The target is a SycD family type III secretion system chaperone from Gammaproteobacteria.

Target sequence: MKEHEFETLQEYLQQGGSIKMLGDIDQHDLDLLSRYGSQLMNYGDYEGAKRIFYLLMRVDQWNSDYFFALGTCCQQLKQHEEAIFCFSRAGIINIEDPRSPYYAGKSYLEVGNIHYAAKSFQAAIRVCNCHSDNNWDEIAQLAKQALAPLLKEVQDV

Starting binder sequence: MKKKSFKKYLKEVDEVLKEYKKKEKDFFEYYIDIWAGISEGLSDKEALKIAKKNSKSFIKELKKVYKKLAIEAIEILK

Predicted structure:
């Protein structure tokens, strides 16, 4: 990976450059940029990572991974309405991925929407049930733990 | 040579995306309702089949909107 290329691109984007001024961008360049965005997340620079994944989303708007990453950046920045939008797009594109409804549920909790938080966590559990392997067992457990106290709150009296 | 502001075009894009952002949120809530067991007569696999069909239809509509926006951007930049 050419770290110098990433630093130059970062400066260009920070100065308000547009995707169109970069010329042709192939998949190799998108992968490098995605890795850089992930590095920024690992360093806790969620604002920088958000800009990177926003750019990636503008170039390849049907890649659910870019929307999912953008959503987690927004969630870490406490921008929960934006995070819910990102997770909803990622979930619509990749409807078999239970992470989207699970993380949307966490943001619904943060904005006080208990009703959709509970529904989101239950959706994540049901998506996990559709998989024949145990790749999503952790998401299923987390969703069940989050759902349990909410069922008491949404119960009609 | 085009002298129209790309900034004005981006404002139009923002208005369109705001409307479809709301529609995507409404669709996601419907998707969640299917999964949350509102339809007690549906197995998880049956609910997934319906969700896949509906998401593909909605994605097709979104692709038409974004293609139209991309064509407009190209025409402005000519």
């Amino acid at each position: 990976m050419k770290e110098h290329e990433f630093e130059t691109l970062q400066e260009y984007l920070q100065q308000g450059g547009s995707i169109k001024m970069l010329g042709d961008i192939d998949q190799h360049d998108l992968d490098l940029l995605s890795r850089y965005g992930s590095q920024l997340m690992n360093y806790g620079d969620y604002e920088g990572a958000k800009r990177i994944f926003y750019l990636l989303m503008r170039v390849d708007q049907w890649n659910s991974d870019y929307f999912f990453a953008l959503g987690t950046c927004c969630q870490q920045l406490k921008q929960h309405e934006e995070a819910i939008f990102c997770f909803s797009r990622a979930g619509i594109i990749n409807i078999e991925d239970p992470r989207s409804p699970y993380y949307a549920g966490k943001s619904y909790l943060e904005v006080g929407n208990i009703h959709y938080a509970a529904k989101s966590f239950q959706a994540a559990i049901r998506v996990c049930n559709c998989h024949s392997d145990n790749n999503w067992d952790e998401i299923a457990q987390l969703a069940k733990q989050a759902l349990a106290p909410l069922l008491k709150e949404v119960q009609d009296v | 040579m085009k002298k129209k502001s790309f900034k004005k075009y981006l404002k139009e894009v923002d208005e369109v995306l705001k409307e479809y952002k709301k529609k995507e949120k409404d669709f996601f809530e419907y998707y969640i309702d299917i999964w949350a067991g509102i339809s007690e007569g549906l197995s998880d696999k049956e609910a997934l089949k319906i969700a896949k069909k509906n998401s593909k239809s909605f994605i097709k509509e979104l692709k038409k909107v974004y293609k139209k926006l991309a064509i407009e951007a190209i025409e402005i930049l000519k």

Every structure and every change in binding described here comes from a computer's assessment of predicted interfaces, not from measurement.

The first step is E29Y + L48V. The binder's Glu29 lies against target Tyr116, and its Leu48 against target Glu96 and Cys130. The predicted effect on binding, judged against the starting design, is a reduction. The variant cannot be placed reliably, so its contacts are unknown. The shorter valine may leave a gap, but either edit could be responsible.

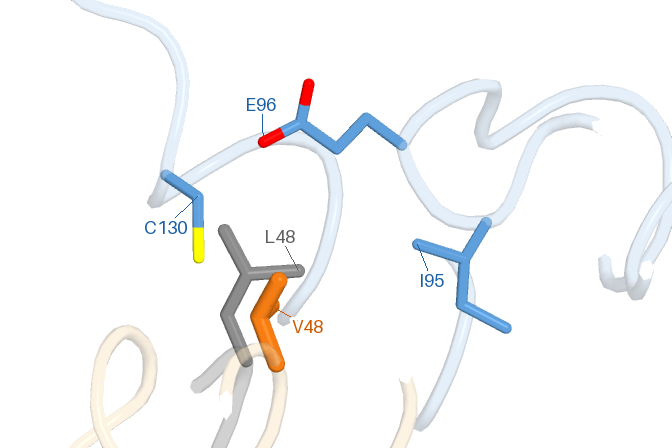
L48V near target Ile95, Glu96 and Cys130, with the old side chain gray, the new one orange and target residues blue. Only one of the repeated predictions is pictured each time, with dashes for its possible hydrogen bonds; the description keeps to bonds found in a majority of the models.

E29Y + I32R pairs the same tyrosine with an edit to binder Ile32, which rests on target Lys119, Ser120 and Ala123. Predicted affinity falls, and again no dependable pose emerges. Arginine beside the target's lysine could be repelled, although E29Y, common to both steps, is also a suspect.

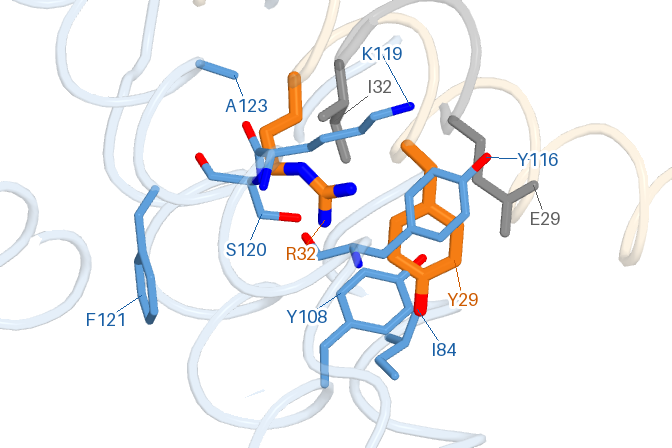
I32R and E29Y laid onto the earlier pose, near target Tyr116, Lys119, Ser120 and Ala123.

Next comes E24Y + D33S + A51K + I59T. The binder's Glu24 and Asp33 form salt bridges with target Arg89 and Lys119, respectively. Its Ala51 touches target Ile95, and its Ile59 meets target Trp62, Ile92 and Ile93. The modelled grip loosens, and the pose is uncertain. Removing charge pairs while putting polar groups against hydrophobic ones offers several possible causes.

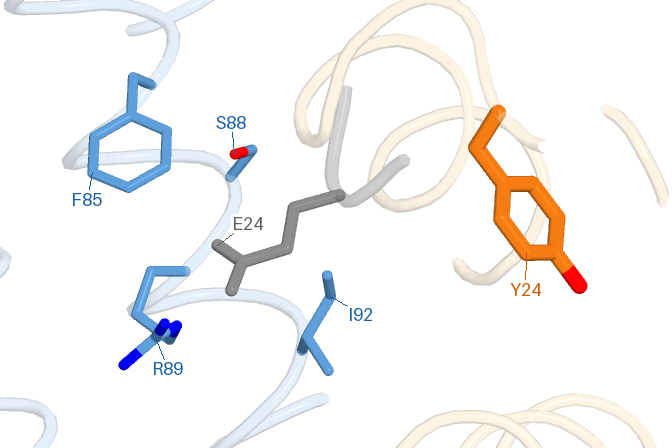
E24Y laid onto the earlier pose, near target Phe85, Ser88, Arg89 and Ile92.

I38D replaces a binder loop isoleucine that only grazes target Lys119. Under this variant, interaction with the target is predicted to be favoured. The new aspartate forms a salt bridge with that lysine, so the likely gain comes from exchanging an underused hydrophobic group for a complementary charge. The working design now carries I38D.

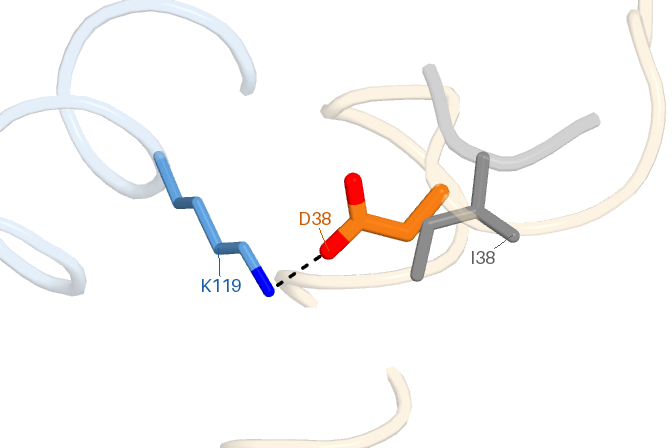
I38D beside target Lys119, with the old binder laid onto the new pose.

L42M alters the same loop, where binder Leu42 hydrogen-bonds to target Arg126 through its backbone. In the prediction, this edit keeps affinity about the same. The methionine makes no lasting contact, but binder Ser39 picks up a hydrogen bond to that arginine, which may compensate. The leucine stays.

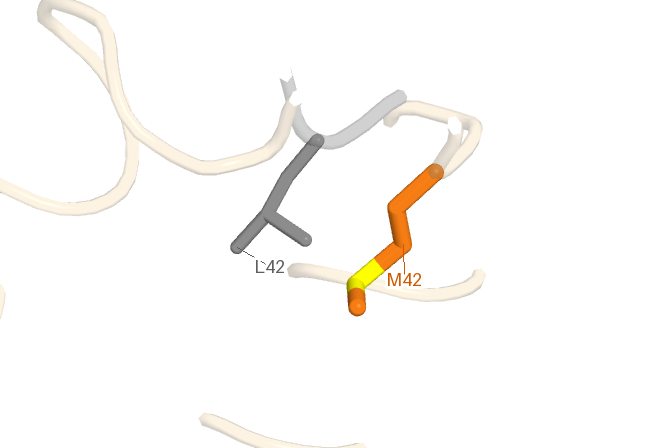
L42M, with no target residue near enough to be drawn.

D33A + D44N removes two acids. Binder Asp33 pairs with target Lys119 and hydrogen-bonds to target Tyr116, while binder Asp44 pairs with target Arg126 and hydrogen-bonds to target Asn129. The computed verdict is reduced binding, with no trustworthy pose. Neither replacement can form a salt bridge, which suggests that this basic part of the target needs negative partners.

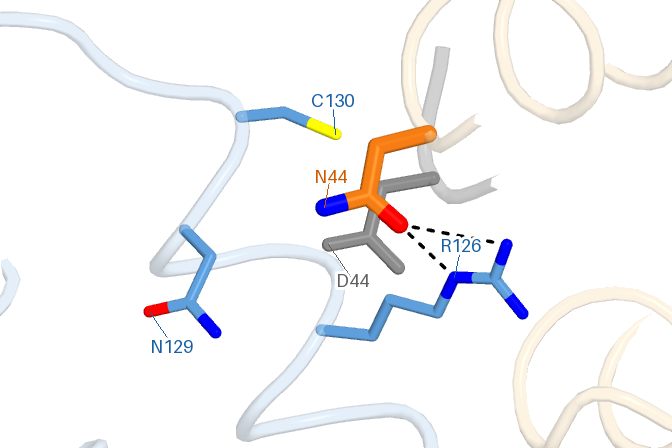
D44N near target Arg126, Asn129 and Cys130.

I32F + W35M edits the binder's first helix. Its Ile32 contacts target Tyr116, Lys119 and Ser120. Its Trp35 covers target Ala123, Arg126, Val127 and Cys130, and bonds to the arginine through its backbone. The expected effect on binding is a reduction.

The phenylalanine reaches further, adding target Pro101, Tyr108 and Ala123, while the methionine gives up target Val127 and Cys130. Binder Phe6, Leu10 and Leu17 also lose contacts. The bulky ring may disturb how the helix sits, though this step cannot separate the edits.

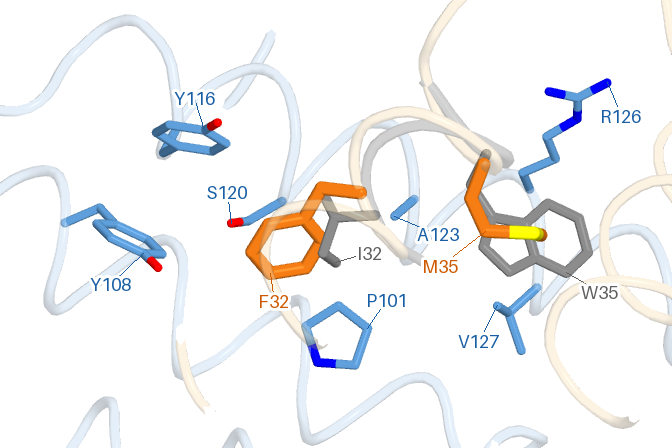
I32F and W35M among target Pro101, Tyr108, Tyr116, Ala123, Arg126 and Val127.

D44W changes only binder Asp44, the partner of target Arg126 and Asn129. Predicted affinity falls, and the complex has no reliable arrangement. Tryptophan probably suits this polar site poorly, since it is uncharged and much larger than the aspartate.

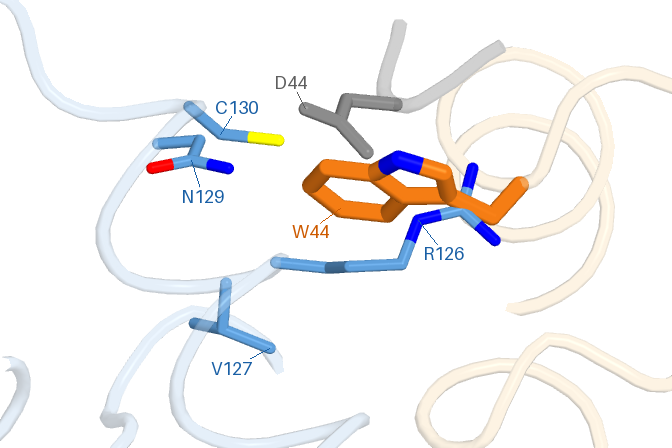
D44W laid onto the earlier pose, near target Arg126, Val127, Asn129 and Cys130.

I59L + A70M modifies the binder's second helix, where Ile59 touches target Ile92 and Ile93, and Ala70 touches target Tyr12. The modelled grip neither tightens nor loosens. The leucine adds target Trp62, and the methionine meets target Leu13 instead of the tyrosine. These exchanges of one nonpolar group for another appear roughly equivalent, and neither is kept.

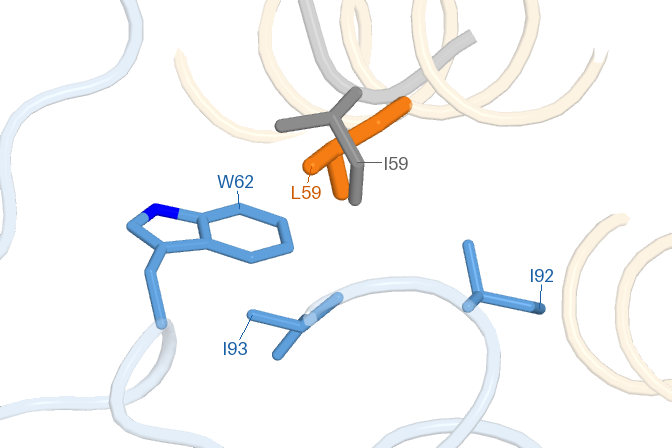
I59L against target Trp62, Ile92 and Ile93.

K25L replaces a lysine in the binder's first helix that has no consistent partner on the target. Interaction is predicted to be favoured. The leucine settles against target Phe85, probably covering hydrophobic surface that a flexible, charged side chain leaves unused. K25L joins the working design.

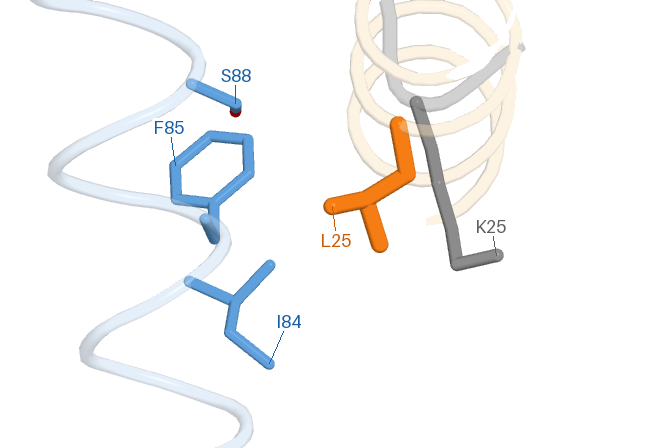
K25L near target Ile84, Phe85 and Ser88.

S39A removes the hydroxyl of binder Ser39, a loop residue that by now hydrogen-bonds to target Arg126. The edit lowers computed affinity. The alanine has no stable contact and no other interactions change, so the lost hydrogen bond is the simplest explanation.

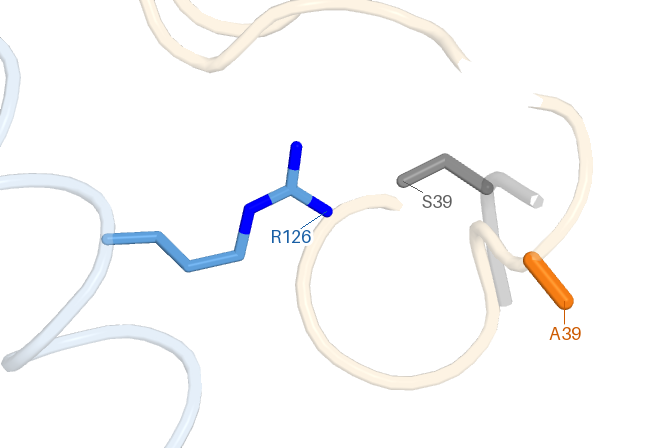
S39A beside target Arg126.

In I32Y + K45Y, the binder's Ile32 starts out against target Tyr116, Lys119 and Ser120, while its Lys45 just brushes target Cys130. The predicted verdict is greatly reduced binding, and no credible pose is found. Arginine, phenylalanine and tyrosine at binder position 32 have all accompanied losses. This hints at limited room, although each comes with a second edit.

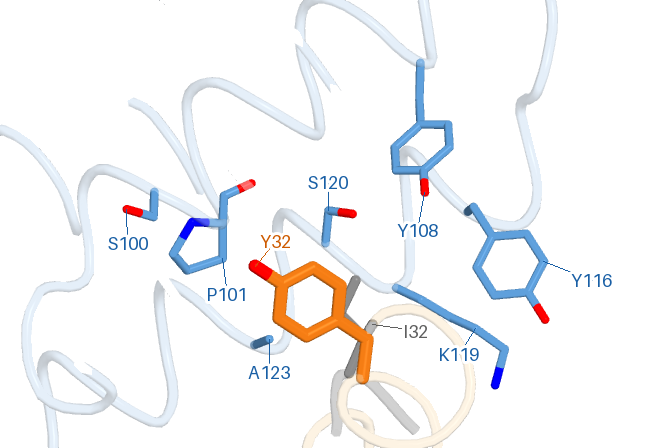
I32Y near target Pro101, Tyr108, Tyr116, Lys119, Ser120 and Ala123.

I59F + I74S changes two binder isoleucines, one against target Trp62, Ile92 and Ile93, the other against target Met21. The predicted effect on binding is an improvement. The phenylalanine keeps the same partners, the serine loses touch with the target, and the backbone of binder Ser43 gains a hydrogen bond to target Arg126. An aromatic ring may fill the hydrophobic patch more completely, but neither edit is tested alone. Both are carried forward.

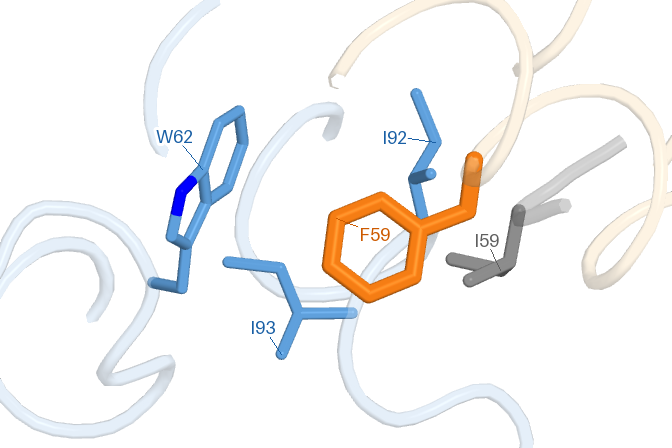
I59F against target Trp62, Ile92 and Ile93.

The next step is E24Q + A70N. Binder Glu24 lies on target Phe85 and Ile92 and forms a salt bridge with target Arg89, while binder Ala70 now has no regular contact. Predicted affinity rises.

The glutamine hydrogen-bonds to target Ser88, Arg89 and the backbone of Phe85. The asparagine touches target Leu13 and bonds to the backbone of target Gly17. The pose also shifts, bringing binder Leu10 onto target Leu55 and Arg58, and letting binder Tyr9 bond to target Gln61. Amides both donate and accept hydrogen bonds, which, together with the new seating, may outweigh the lost salt bridge. Both edits enter the working design.

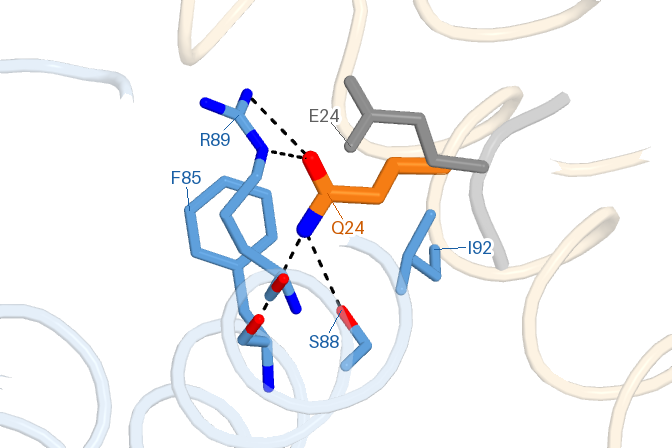
E24Q among target Phe85, Ser88, Arg89 and Ile92.

Y9F + E29K + K52R + S55R touches both binder helices. In the first, Tyr9 contacts target Ile19 and bonds to target Gln61, and Glu29 lies on target Tyr116. In the second, Lys52 pairs with target Glu96, and both it and Ser55 touch target Ile95. The modelled grip tightens.

On the binder, Phe9 only skims the target, Lys29 stays on the tyrosine, and Arg52 preserves the salt bridge. Binder Arg55 adds hydrogen bonds to the backbone of target Ile92 and Ile93, and binder Lys21 gains a salt bridge with target Glu81. Arginine's reach to backbone carbonyls is a plausible contributor, but the credit belongs to the set, which is kept whole.

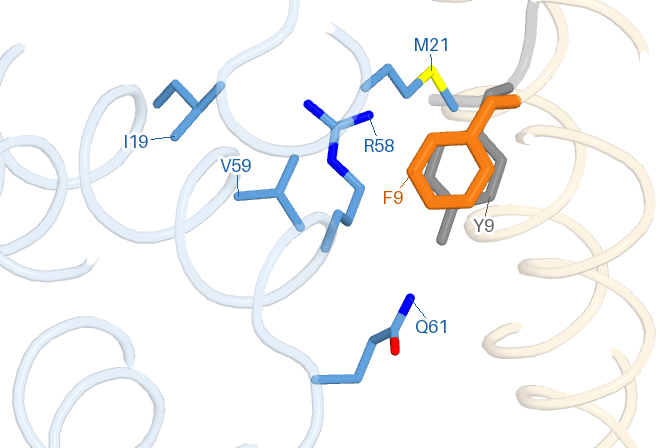
Y9F near target Ile19, Met21, Arg58, Val59 and Gln61.

K29H + D44N revisits binder Lys29, on target Tyr116, and binder Asp44, which engages target Arg126 and Asn129. Interaction is predicted to be disfavoured. The histidine adds a hydrogen bond to target Tyr108. The asparagine bonds to the target's arginine but loses the salt bridge and the link to target Asn129, while binder Leu25 leaves target Ile84 and Phe85. The missing charge is a likely cause, consistent with the earlier replacements of this aspartate.

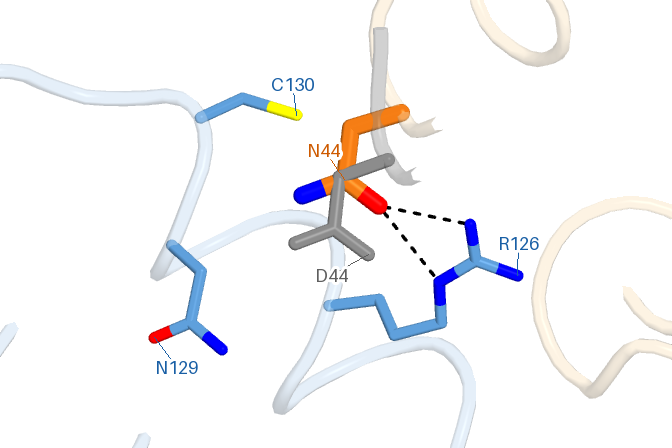
D44N beside target Arg126, Asn129 and Cys130.

L17N + W35M replaces binder Leu17, on target Met57 and Phe85, and binder Trp35, on target Ala123, Arg126, Val127 and Cys130. The pair leaves computed affinity essentially unchanged. The asparagine trades target Met57 for a hydrogen bond to target Arg89, and the methionine keeps all the tryptophan's partners except the cysteine. Gains and losses seem to balance, and neither edit is adopted.

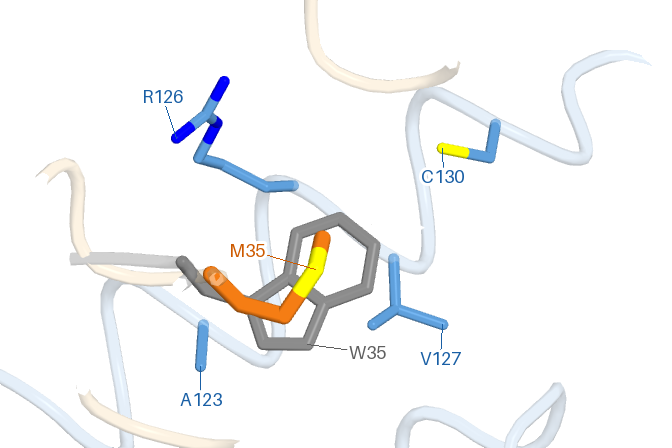
W35M, made together with L17N, near target Ala123, Arg126, Val127 and Cys130.

N54H changes a residue of the binder's second helix that has no persistent target contact. The predicted verdict is unchanged binding. The histidine finds no partner either, so this position probably contributes little to recognition. The asparagine remains.

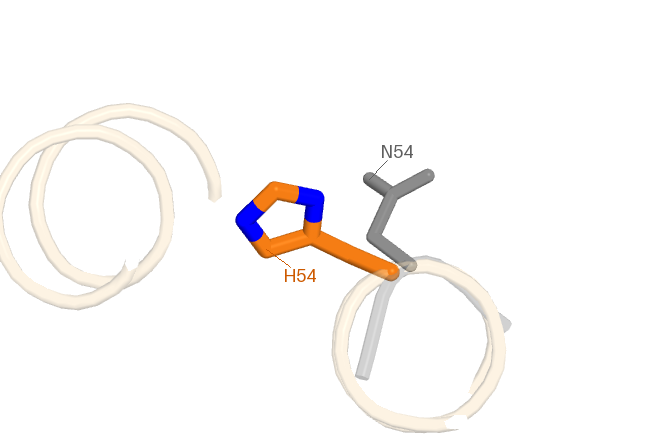
N54H, with no target residue close enough to be shown.

W35M now appears alone, replacing the binder tryptophan that spans target Ala123, Arg126, Val127 and Cys130. Its expected effect on binding is neutral. The methionine loses the cysteine but retains the other partners and the backbone hydrogen bond, so a flexible hydrophobic chain seems sufficient. This points toward I32F in the earlier I32F + W35M loss, although the working design has since changed. The tryptophan stays.

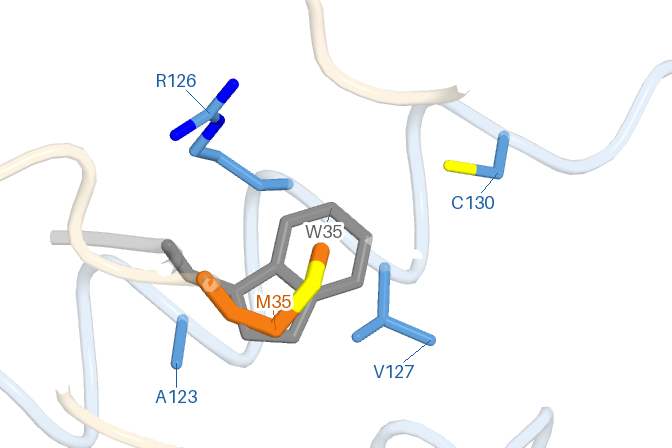
W35M alone, near target Ala123, Arg126, Val127 and Cys130.

The best design overall carries Y9F + E24Q + K25L + E29K + I38D + K52R + S55R + I59F + A70N + I74S. It has a confidently modelled interface and is predicted to bind far better than the starting design.

Final binder sequence: MKKKSFKKFLKEVDEVLKEYKKKQLDFFKYYIDIWAGDSEGLSDKEALKIARKNRKSFFKELKKVYKKLNIEASEILK

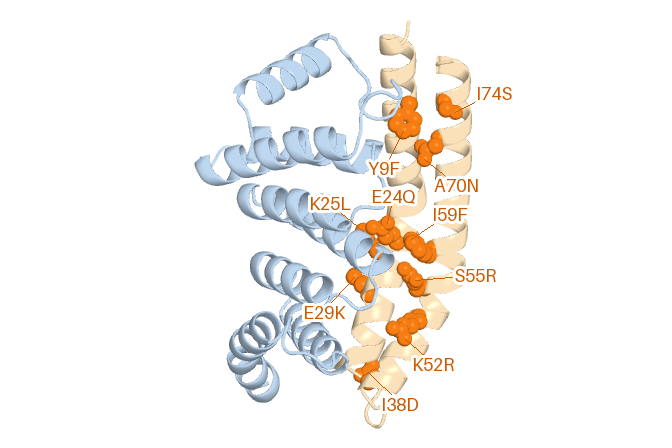
The whole final complex, with the target pale blue, the binder pale orange and the side chains that differ from the start as orange spheres.

The predictions favour a binder that covers the target's hydrophobic patches. Leucine at binder position 25 suits target Ile84 and Phe85, and a large nonpolar residue at 59 suits target Trp62, Ile92 and Ile93. Tryptophan or methionine at 35 serves for target Ala123 and Val127. The binder's Phe27, Phe28, Tyr31 and Phe58 also carry the interface, though they are never varied.

Around target Lys119 and Arg126, the predictions favour acids and hydrogen-bond acceptors, most clearly aspartate at binder position 44 and, less directly, at 33. Aspartate at 38 and serine at 39 each help when tested, although neither is among the final model's main contacts. Glutamine at binder position 24 bonds to target Ser88 and Arg89, arginine at 55 to the backbone of target Ile92 and Ile93, and a base at 52 pairs with target Glu96, with each of these edits supported only in combination.

The changes to avoid, on these predictions, are neutralizing binder Asp44, removing the hydroxyl of binder Ser39 and, more tentatively, enlarging binder Ile32 or placing tyrosine at binder position 29.